User: What chemical problem does this site on a nuclear transport factor 2 family protein from Pseudomonadota pose for a minibinder?

Target: MPVSQFRTKDRPAQSFDYADFFKRYAKAFEQSLADPSHIPTLRSFFAEHFLGLSFEGTVEAGTNDENFGRMLDEGYAFYKAIGTTAMRVEKVIAQPLHEDHDRIEVFYTAEYRRPGGAQLSIPFSVVYLTQRRADGAKIFAFIAGDEMALYRQYGLVDENGKPT

Starting binder: MPILYELFVIFSLVFKNPDAEEAYELLRRQIYAGKGIEDLKEEIRRVLSDPEERSKFSEGSIYALERVLRFLERR

This is the structural model for those sequences.
């Protein structure tokens, strides 16, 4: 009698190279800032449906369609306005959850050029939930920190959230 | 961070309403003008409270803007 509750393709999270995955993701972000023709590559890191969660507990469902691509492009106007020039992955901590699902904490350093030419570097992290598949991994949730509070702290936006 | 959460929610709320073209364009213009979140809240309030301005927006756009404003006011 077959036992069907286990699949031979289920593997520990550490067998998948999440450091490489998120470095490619960060590179796709940087490329998309300069050229929106790279947005389809950035979208390819996401599942067909996914959740955005806030540090305050808000949950919003997204669909990985052309409208998601338009949202990304509109968001890049904001990132350019605060002077974003790079997104560097410093460290990736992967933790298995269940079966093909993992919790990944990614530690980034974002680079900014200020109007006077000064360089600013800001470290932060994001938690992702991923699903490993035959052809790689897909992000199906991201848990956001308070990004606007961080930008206010470093002077990238004013008290109204307007780029300085 | 590769996705600004507030923009993700704002545009997600708009895109759930296929007849919300005016709402989309309002949000888009504000972002390209370099407006902040508080400025966006004020512009939405202006549109919703002024009958002449409100009449320039479809029902879908008004519904979307009301939900966006509710989200922004909770932050």
């Amino acid at each position: 009698m077959p036992v069907s509750q286990f699949r031979t393709k289920d593997r520990p999270a550490q067998s998948f190279d999440y450091a490489d995955f998120f470095k490619r993701y960060a590179k796709a972000f940087e490329q998309s800032l300069a050229d929106p023709s790279h947005i389809p590559t950035l979208r390819s890191f996401f599942a067909e449906h996914f959740l955005g969660l806030s540090f305050e507990g808000t949950v919003e469902a997204g669909t990985n369609d052309e409208n998601f691509g338009r949202m990304l492009d509109e968001g890049y106007a904001f990132y350019k306005a605060i002077g974003t020039t790079a997104m560097r992955v410093e460290k990736v901590i992967a933790q298995p959850l269940h079966e093909d699902h993992d919790r990944i904490e990614v530690f980034y350093t974002a680079e900014y050029r200020r109007p006077g030419g000064a360089q600013l570097s800001i470290p932060f992290s994001v938690v992702y939930l991923t699903q490993r598949r035959a052809d790689g991994a897909k992000i199906f949730a991201f848990i956001a920190g308070d990004e606007m509070a961080l930008y206010r702290q470093y002077g990238l936006v004013d008290e109204n959230g307007k780029p300085t | 961070m590769p996705i600004l959460y507030e923009l993700f929610v704002i545009f997600s709320l708009v895109f759930k309403n296929p007849d919300a073209e005016e709402a989309y364009e309002l949000l888009r213009r504000q972002i390209y003008a370099g407006k902040g979140i508080e400025d966006l809240k004020e512009e939405i309030r202006r549109v919703l409270s002024d009958p002449e301005e409100r009449s320039k927006f479809s029902e879908g756009s008004i519904y979307a803007l009301e939900r966006v404003l509710r989200f922004l006011e909770r932050r």

Reply: The site mixes aromatic and aliphatic side chains with charged ones, many acidic, so a binder must cover greasy surface while accommodating nearby charges. The structures and binding effects here are all model predictions, and experiments might show something different.

User: What do Y5R and K16P, both in the binder's first helix, do together?

Reply: Predicted binding is far weaker, with no reliable pose. Y5 lies against the target's G52, L53, S54 and A144 and hydrogen-bonds to its T58 backbone, while K16 pairs with target E60. Losing the ring, losing the salt bridge or straining the helix with proline could each contribute.

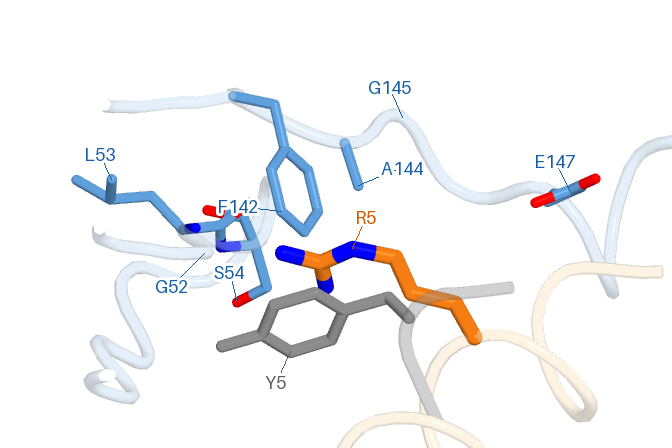
Y5R, overlaid on the earlier pose near target G52, L53, S54 and A144, with the old side chain gray, the new one orange and target residues blue. The close-ups each come from a single predicted structure, whose polar contacts are dashed; some don't hold up in repeat predictions, and the text doesn't count them.

User: How about F15D, in the same helix?

Reply: It is computed to be strongly unfavorable, and the binder's placement becomes uncertain. F15 rests on target N67 and R70. Aspartate could in principle pair with that arginine, but the ring's broad surface seems to matter more.

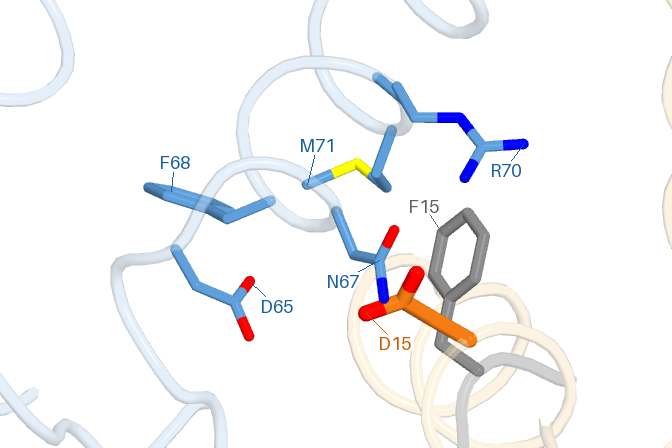
F15D, overlaid on the earlier pose near target N67, R70 and M71.

User: And Y5F with Y32R, in the first and second helices?

Reply: Together they are predicted to improve binding greatly, making this candidate the baseline. F5 keeps the tyrosine's packing and lies against target T58 instead of hydrogen-bonding to it. Where Y32 hydrogen-bonds to target E74, R32 forms salt bridges with D73 and E74, still touching A77. That charge match looks useful, though the credit cannot be divided.

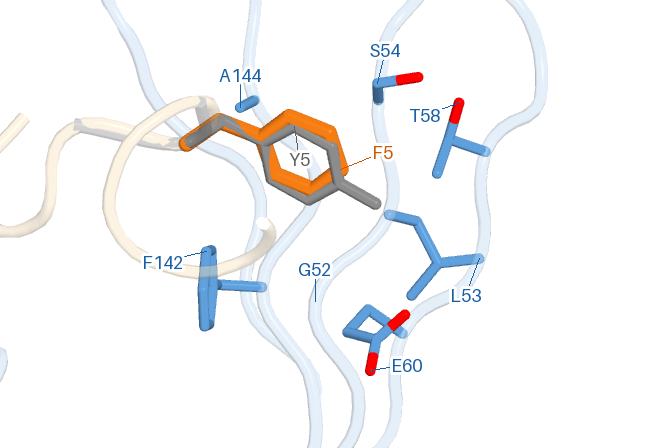
Y5F beside target G52, L53, S54, T58 and A144.

User: What happens with R32L?

Reply: Predicted binding is weaker, so R32 stays. Leucine gives up the salt bridges and only grazes target E74 and A77, suggesting that this acidic patch prefers a long, positive side chain.

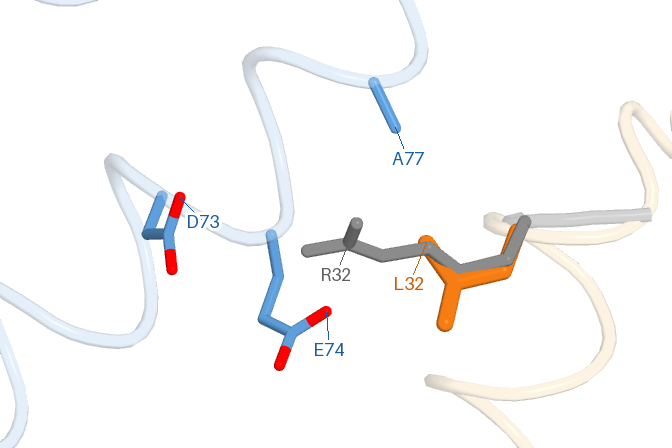
R32L beside target D73, E74 and A77.

User: What about I3G, in the binder's N-terminal loop?

Reply: The edit is predicted to be highly deleterious. I3 nestles among target F46, F68, L72 and F142, whereas glycine merely brushes F78, E147 and M148. Binder M1 shifts and P2 leaves target Y25 and F29, so isoleucine probably anchors the loop.

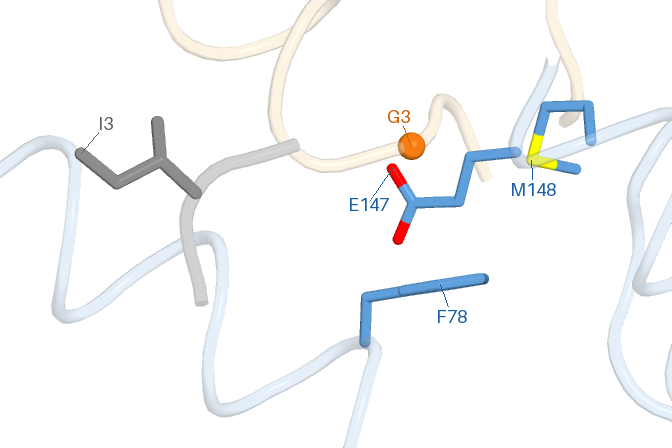
I3G near target F78, E147 and M148, with the old binder overlaid on the new pose.

User: How does F15I fare with R32F?

Reply: Predicted binding is much weaker. I15 keeps target N67 but loses R70, and F32 covers E74 and A77 without forming salt bridges. Either loss could matter, and a new contact between binder L7 and target G75 does not rescue the candidate.

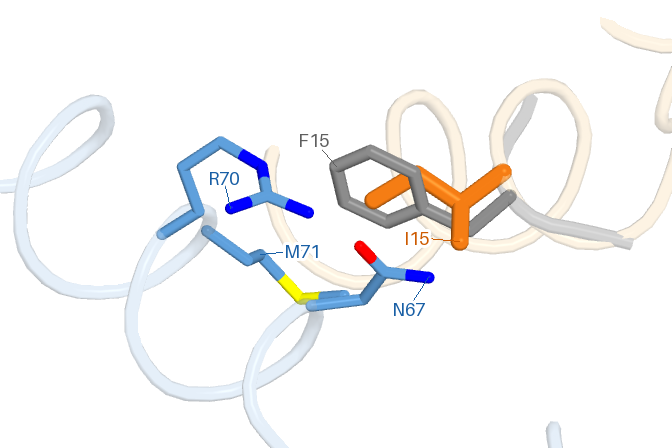
F15I beside target N67, R70 and M71.

User: And G36D, in the loop before the binder's third helix?

Reply: It is predicted to impair binding severely. G36 skims target N160, G161 and K162. Aspartate packs against them but brings its charge near target D158, and binder E38 loses its backbone hydrogen bond to N160. Repulsion or a distorted turn may be responsible.

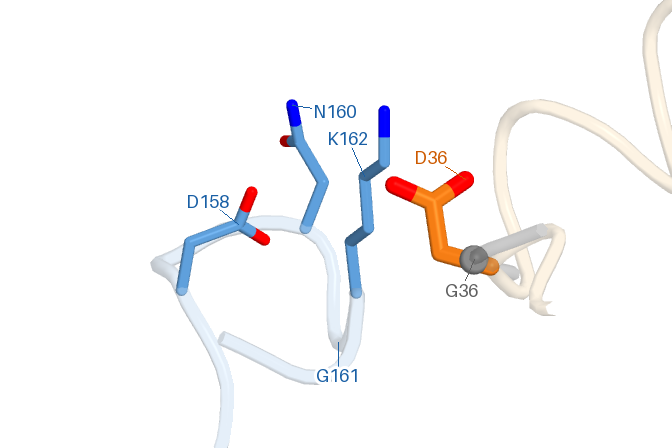
G36D beside target D158, N160, G161 and K162.

User: What does L4W do in the N-terminal loop?

Reply: It is computed to be unfavorable. Tryptophan keeps leucine's contact with target F78 and backbone hydrogen bond to Y79, while trading E147 for M148. Binder M1 and P2 rearrange, perhaps to accommodate the bulk.

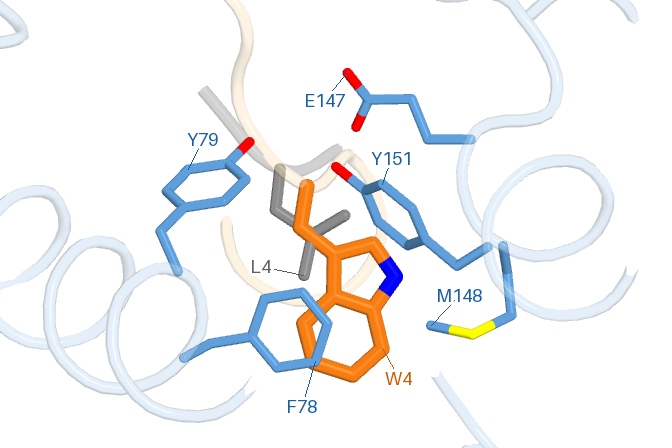
L4W beside target F78, Y79, E147 and M148.

User: What about P2I, in that same loop?

Reply: The predicted effect is neutral, and P2 stays. Isoleucine retains target Y25, F29 and Y108 and also reaches L42 and M87, so extra hydrophobic contact need not bring a gain.

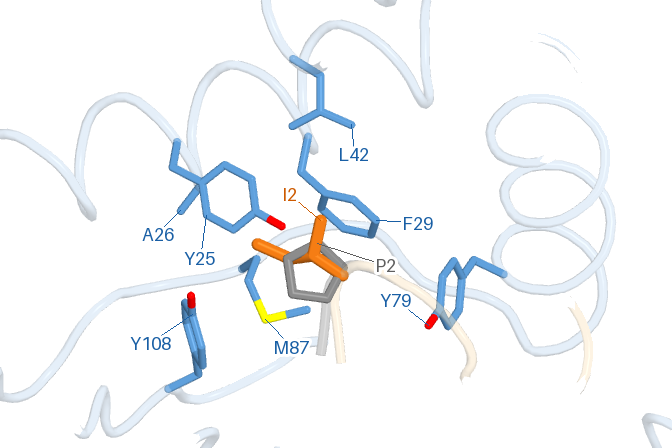
P2I among target Y25, F29, L42, M87 and Y108.

User: And L27I, in the second helix?

Reply: Predicted binding is stronger, and I27 joins the baseline. Neither side chain touches the target consistently, so the contacts do not explain this. A change in the binder's internal packing is one possibility.

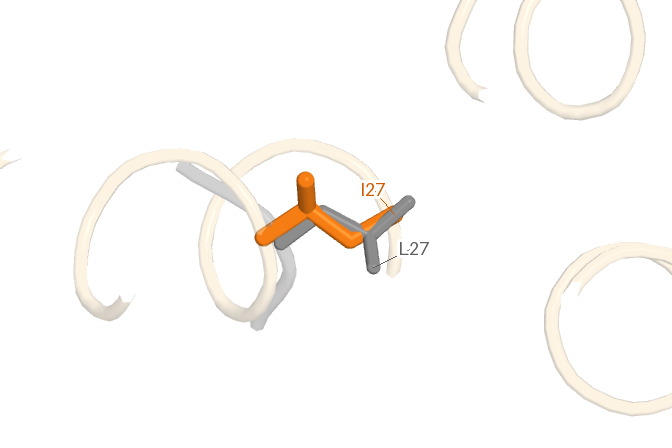
L27I, with no target residue close enough to draw.

User: How does F5W do with R75S, at the binder's C-terminus?

Reply: Predicted binding is about the same, so neither is kept. W5 covers the same target strand surface plus E60, but lacks F5's backbone hydrogen bond to E147. S75 gives up a salt bridge with target E56. Both edits may be tolerated, or their effects may cancel.

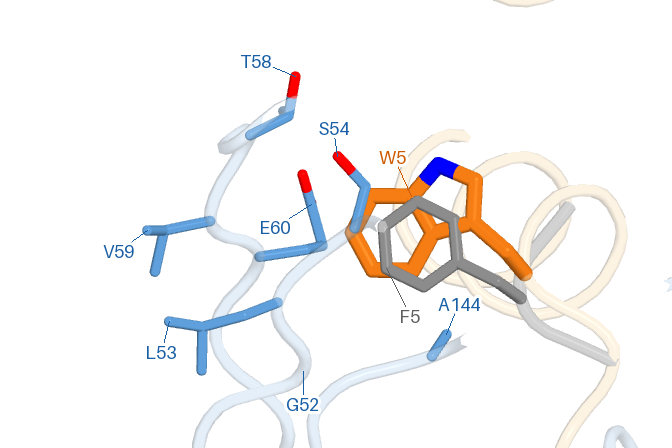
F5W beside target G52, L53, S54, T58, E60 and A144.

User: What about L4P?

Reply: This edit is predicted to be beneficial and enters the baseline. Proline loses leucine's backbone hydrogen bond to target Y79 and its contacts with E147 and M148, settling against G75, F78 and Y79. Binder P2 moves from target Y25 and F29 to F46 and F142, and the M1 backbone hydrogen-bonds to target Y128. Proline's rigidity plausibly favors this arrangement.

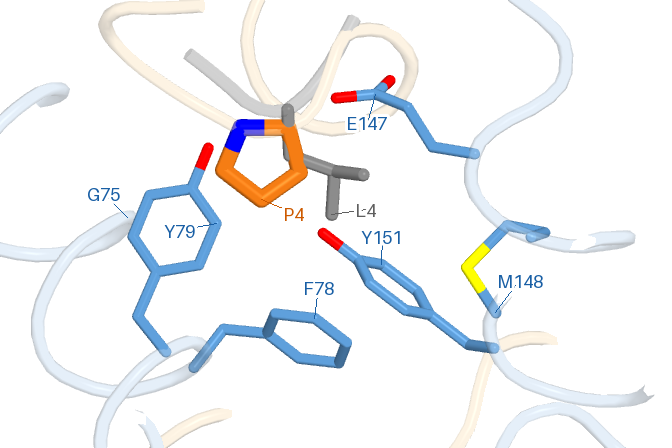
L4P beside target G75, F78 and Y79.

User: And P4F?

Reply: It is predicted to impair binding. Phenylalanine reaches target E147, M148 and Y151 and restores the backbone bond to Y79, but binder M1 loses target Y128, and P2 loses F46 and F142. The loop's shape seems to outweigh the added surface.

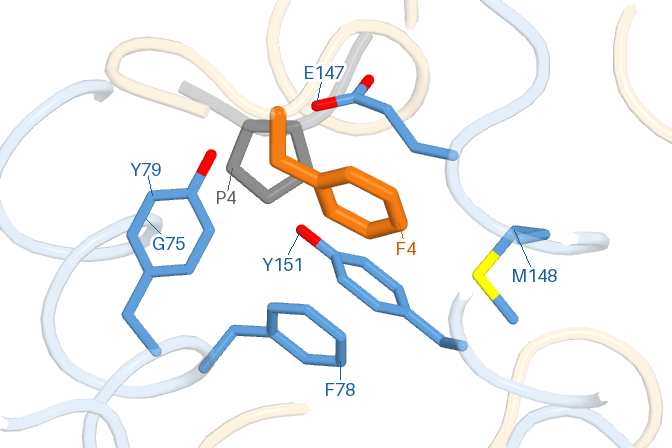
P4F beside target F78, Y79, E147, M148 and Y151.

User: What does P4Q do?

Reply: Predicted binding is weaker, so P4 remains. Glutamine hydrogen-bonds to target E147 and, through its backbone, to Y79. However, binder P2 returns to target Y25 and F29, and M1 loses Y128, again suggesting that proline organizes its neighbors.

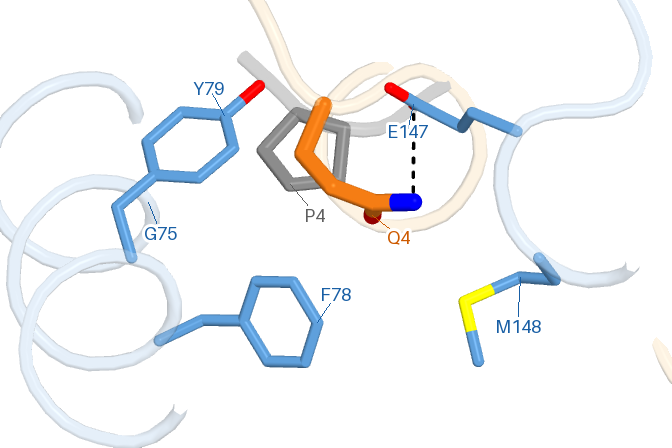
P4Q beside target F78, Y79 and E147.

User: How about P2Y together with R32I?

Reply: The pair is computed to be very unfavorable. Neither new residue holds a lasting contact, so P2's packing on target F46 and F142 and R32's salt bridges all vanish. Binder M1 also loses target Y128 and E147. The blame cannot be assigned to either edit alone.

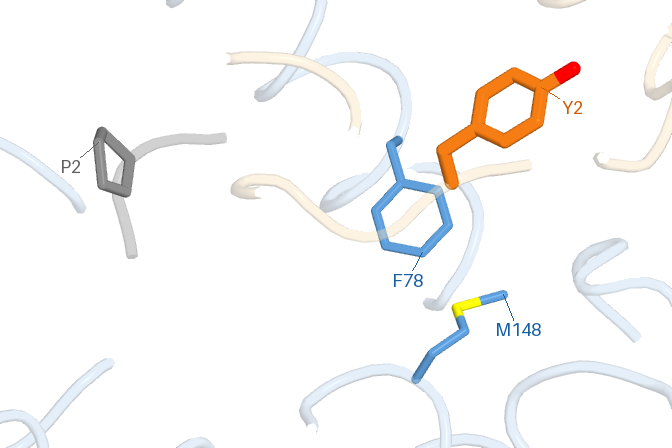
P2Y near target F78 and M148, with the old binder overlaid on the new pose.

User: And D39A, in the third helix?

Reply: Predicted binding is essentially unchanged, and D39 stays. Aspartate only grazes target K162 and alanine makes no persistent contact, so this position probably contributes little.

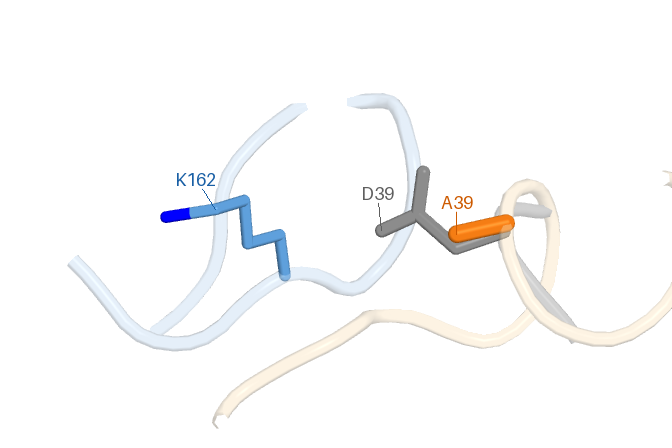
D39A near target K162.

User: What happens with I3D plus I37A, in the N-terminal loop and third helix?

Reply: They are predicted to be strongly deleterious. The baseline's I3 sits on target M71, L72 and G75, whereas aspartate ends up against M148, close to the like charge of E147. A37 lacks I37's backbone hydrogen bond to target N160. Losing the hydrophobic anchor is a likely cause, though both edits may contribute.

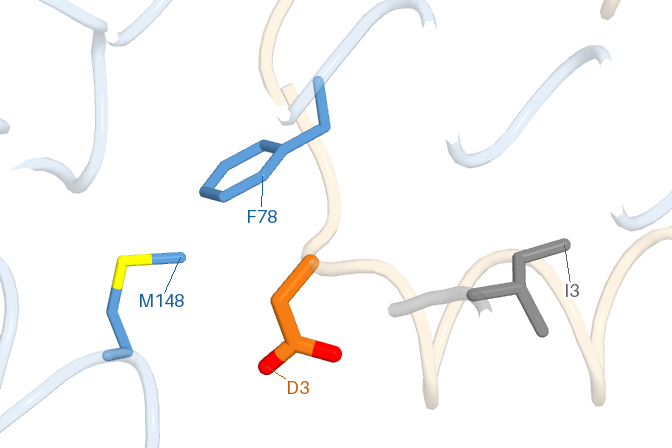
I3D near target F78 and M148, with the old binder overlaid on the new pose.

User: And I3F?

Reply: It is computed to be unfavorable, so I3 is retained. The ring keeps target M71, L72 and G75 and adds F68 and Y79, but binder P4 loses target G75, and binder E6 approaches the like-charged target D146. Isoleucine's size appears to fit better.

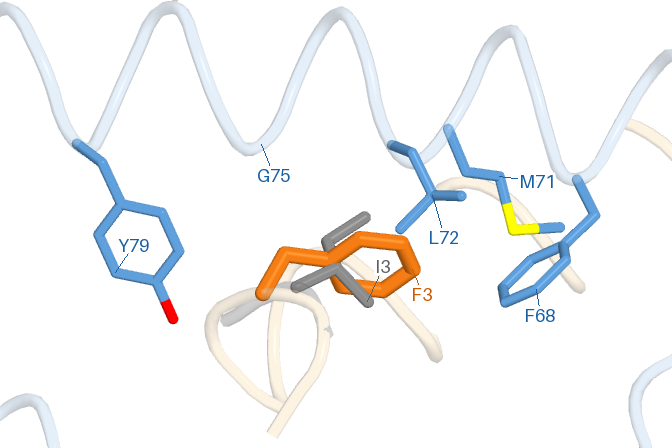
I3F among target F68, M71, L72, G75 and Y79.

User: Which design comes out best overall?

Reply: It is the one carrying L4P, Y5F, L27I and Y32R, with a confidently modelled interface and far stronger predicted binding than the start.

Final binder: MPIPFELFVIFSLVFKNPDAEEAYELIRRQIRAGKGIEDLKEEIRRVLSDPEERSKFSEGSIYALERVLRFLERR

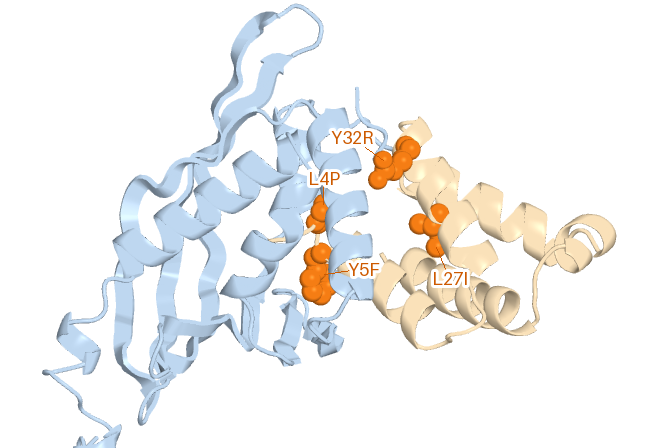
The final complex, with the target pale blue, the binder pale orange and side chains that differ from the start as orange spheres.

User: So what does this target want from a binder?

Reply: The predictions favor a compact, hydrophobic N-terminal loop, with isoleucine at binder position 3 against target M71, L72 and G75, and proline at 4 beside F78 and Y79. In the first helix they favor aromatic rings at 5, over the target's G52 to S54, and at 15, against N67 and R70. Arginine at 32 suits target D73 and E74, and isoleucine is preferred at 27 for reasons that remain unclear.

Binder F8 and F11 also supply hydrophobic packing, and K16 pairs with target E60, although none is edited on its own. The predictions argue against glycine or a bulky ring at 3, replacing proline at 4, a hydrophobic residue in place of R32, and aspartate at 15, at 36 or probably at 3.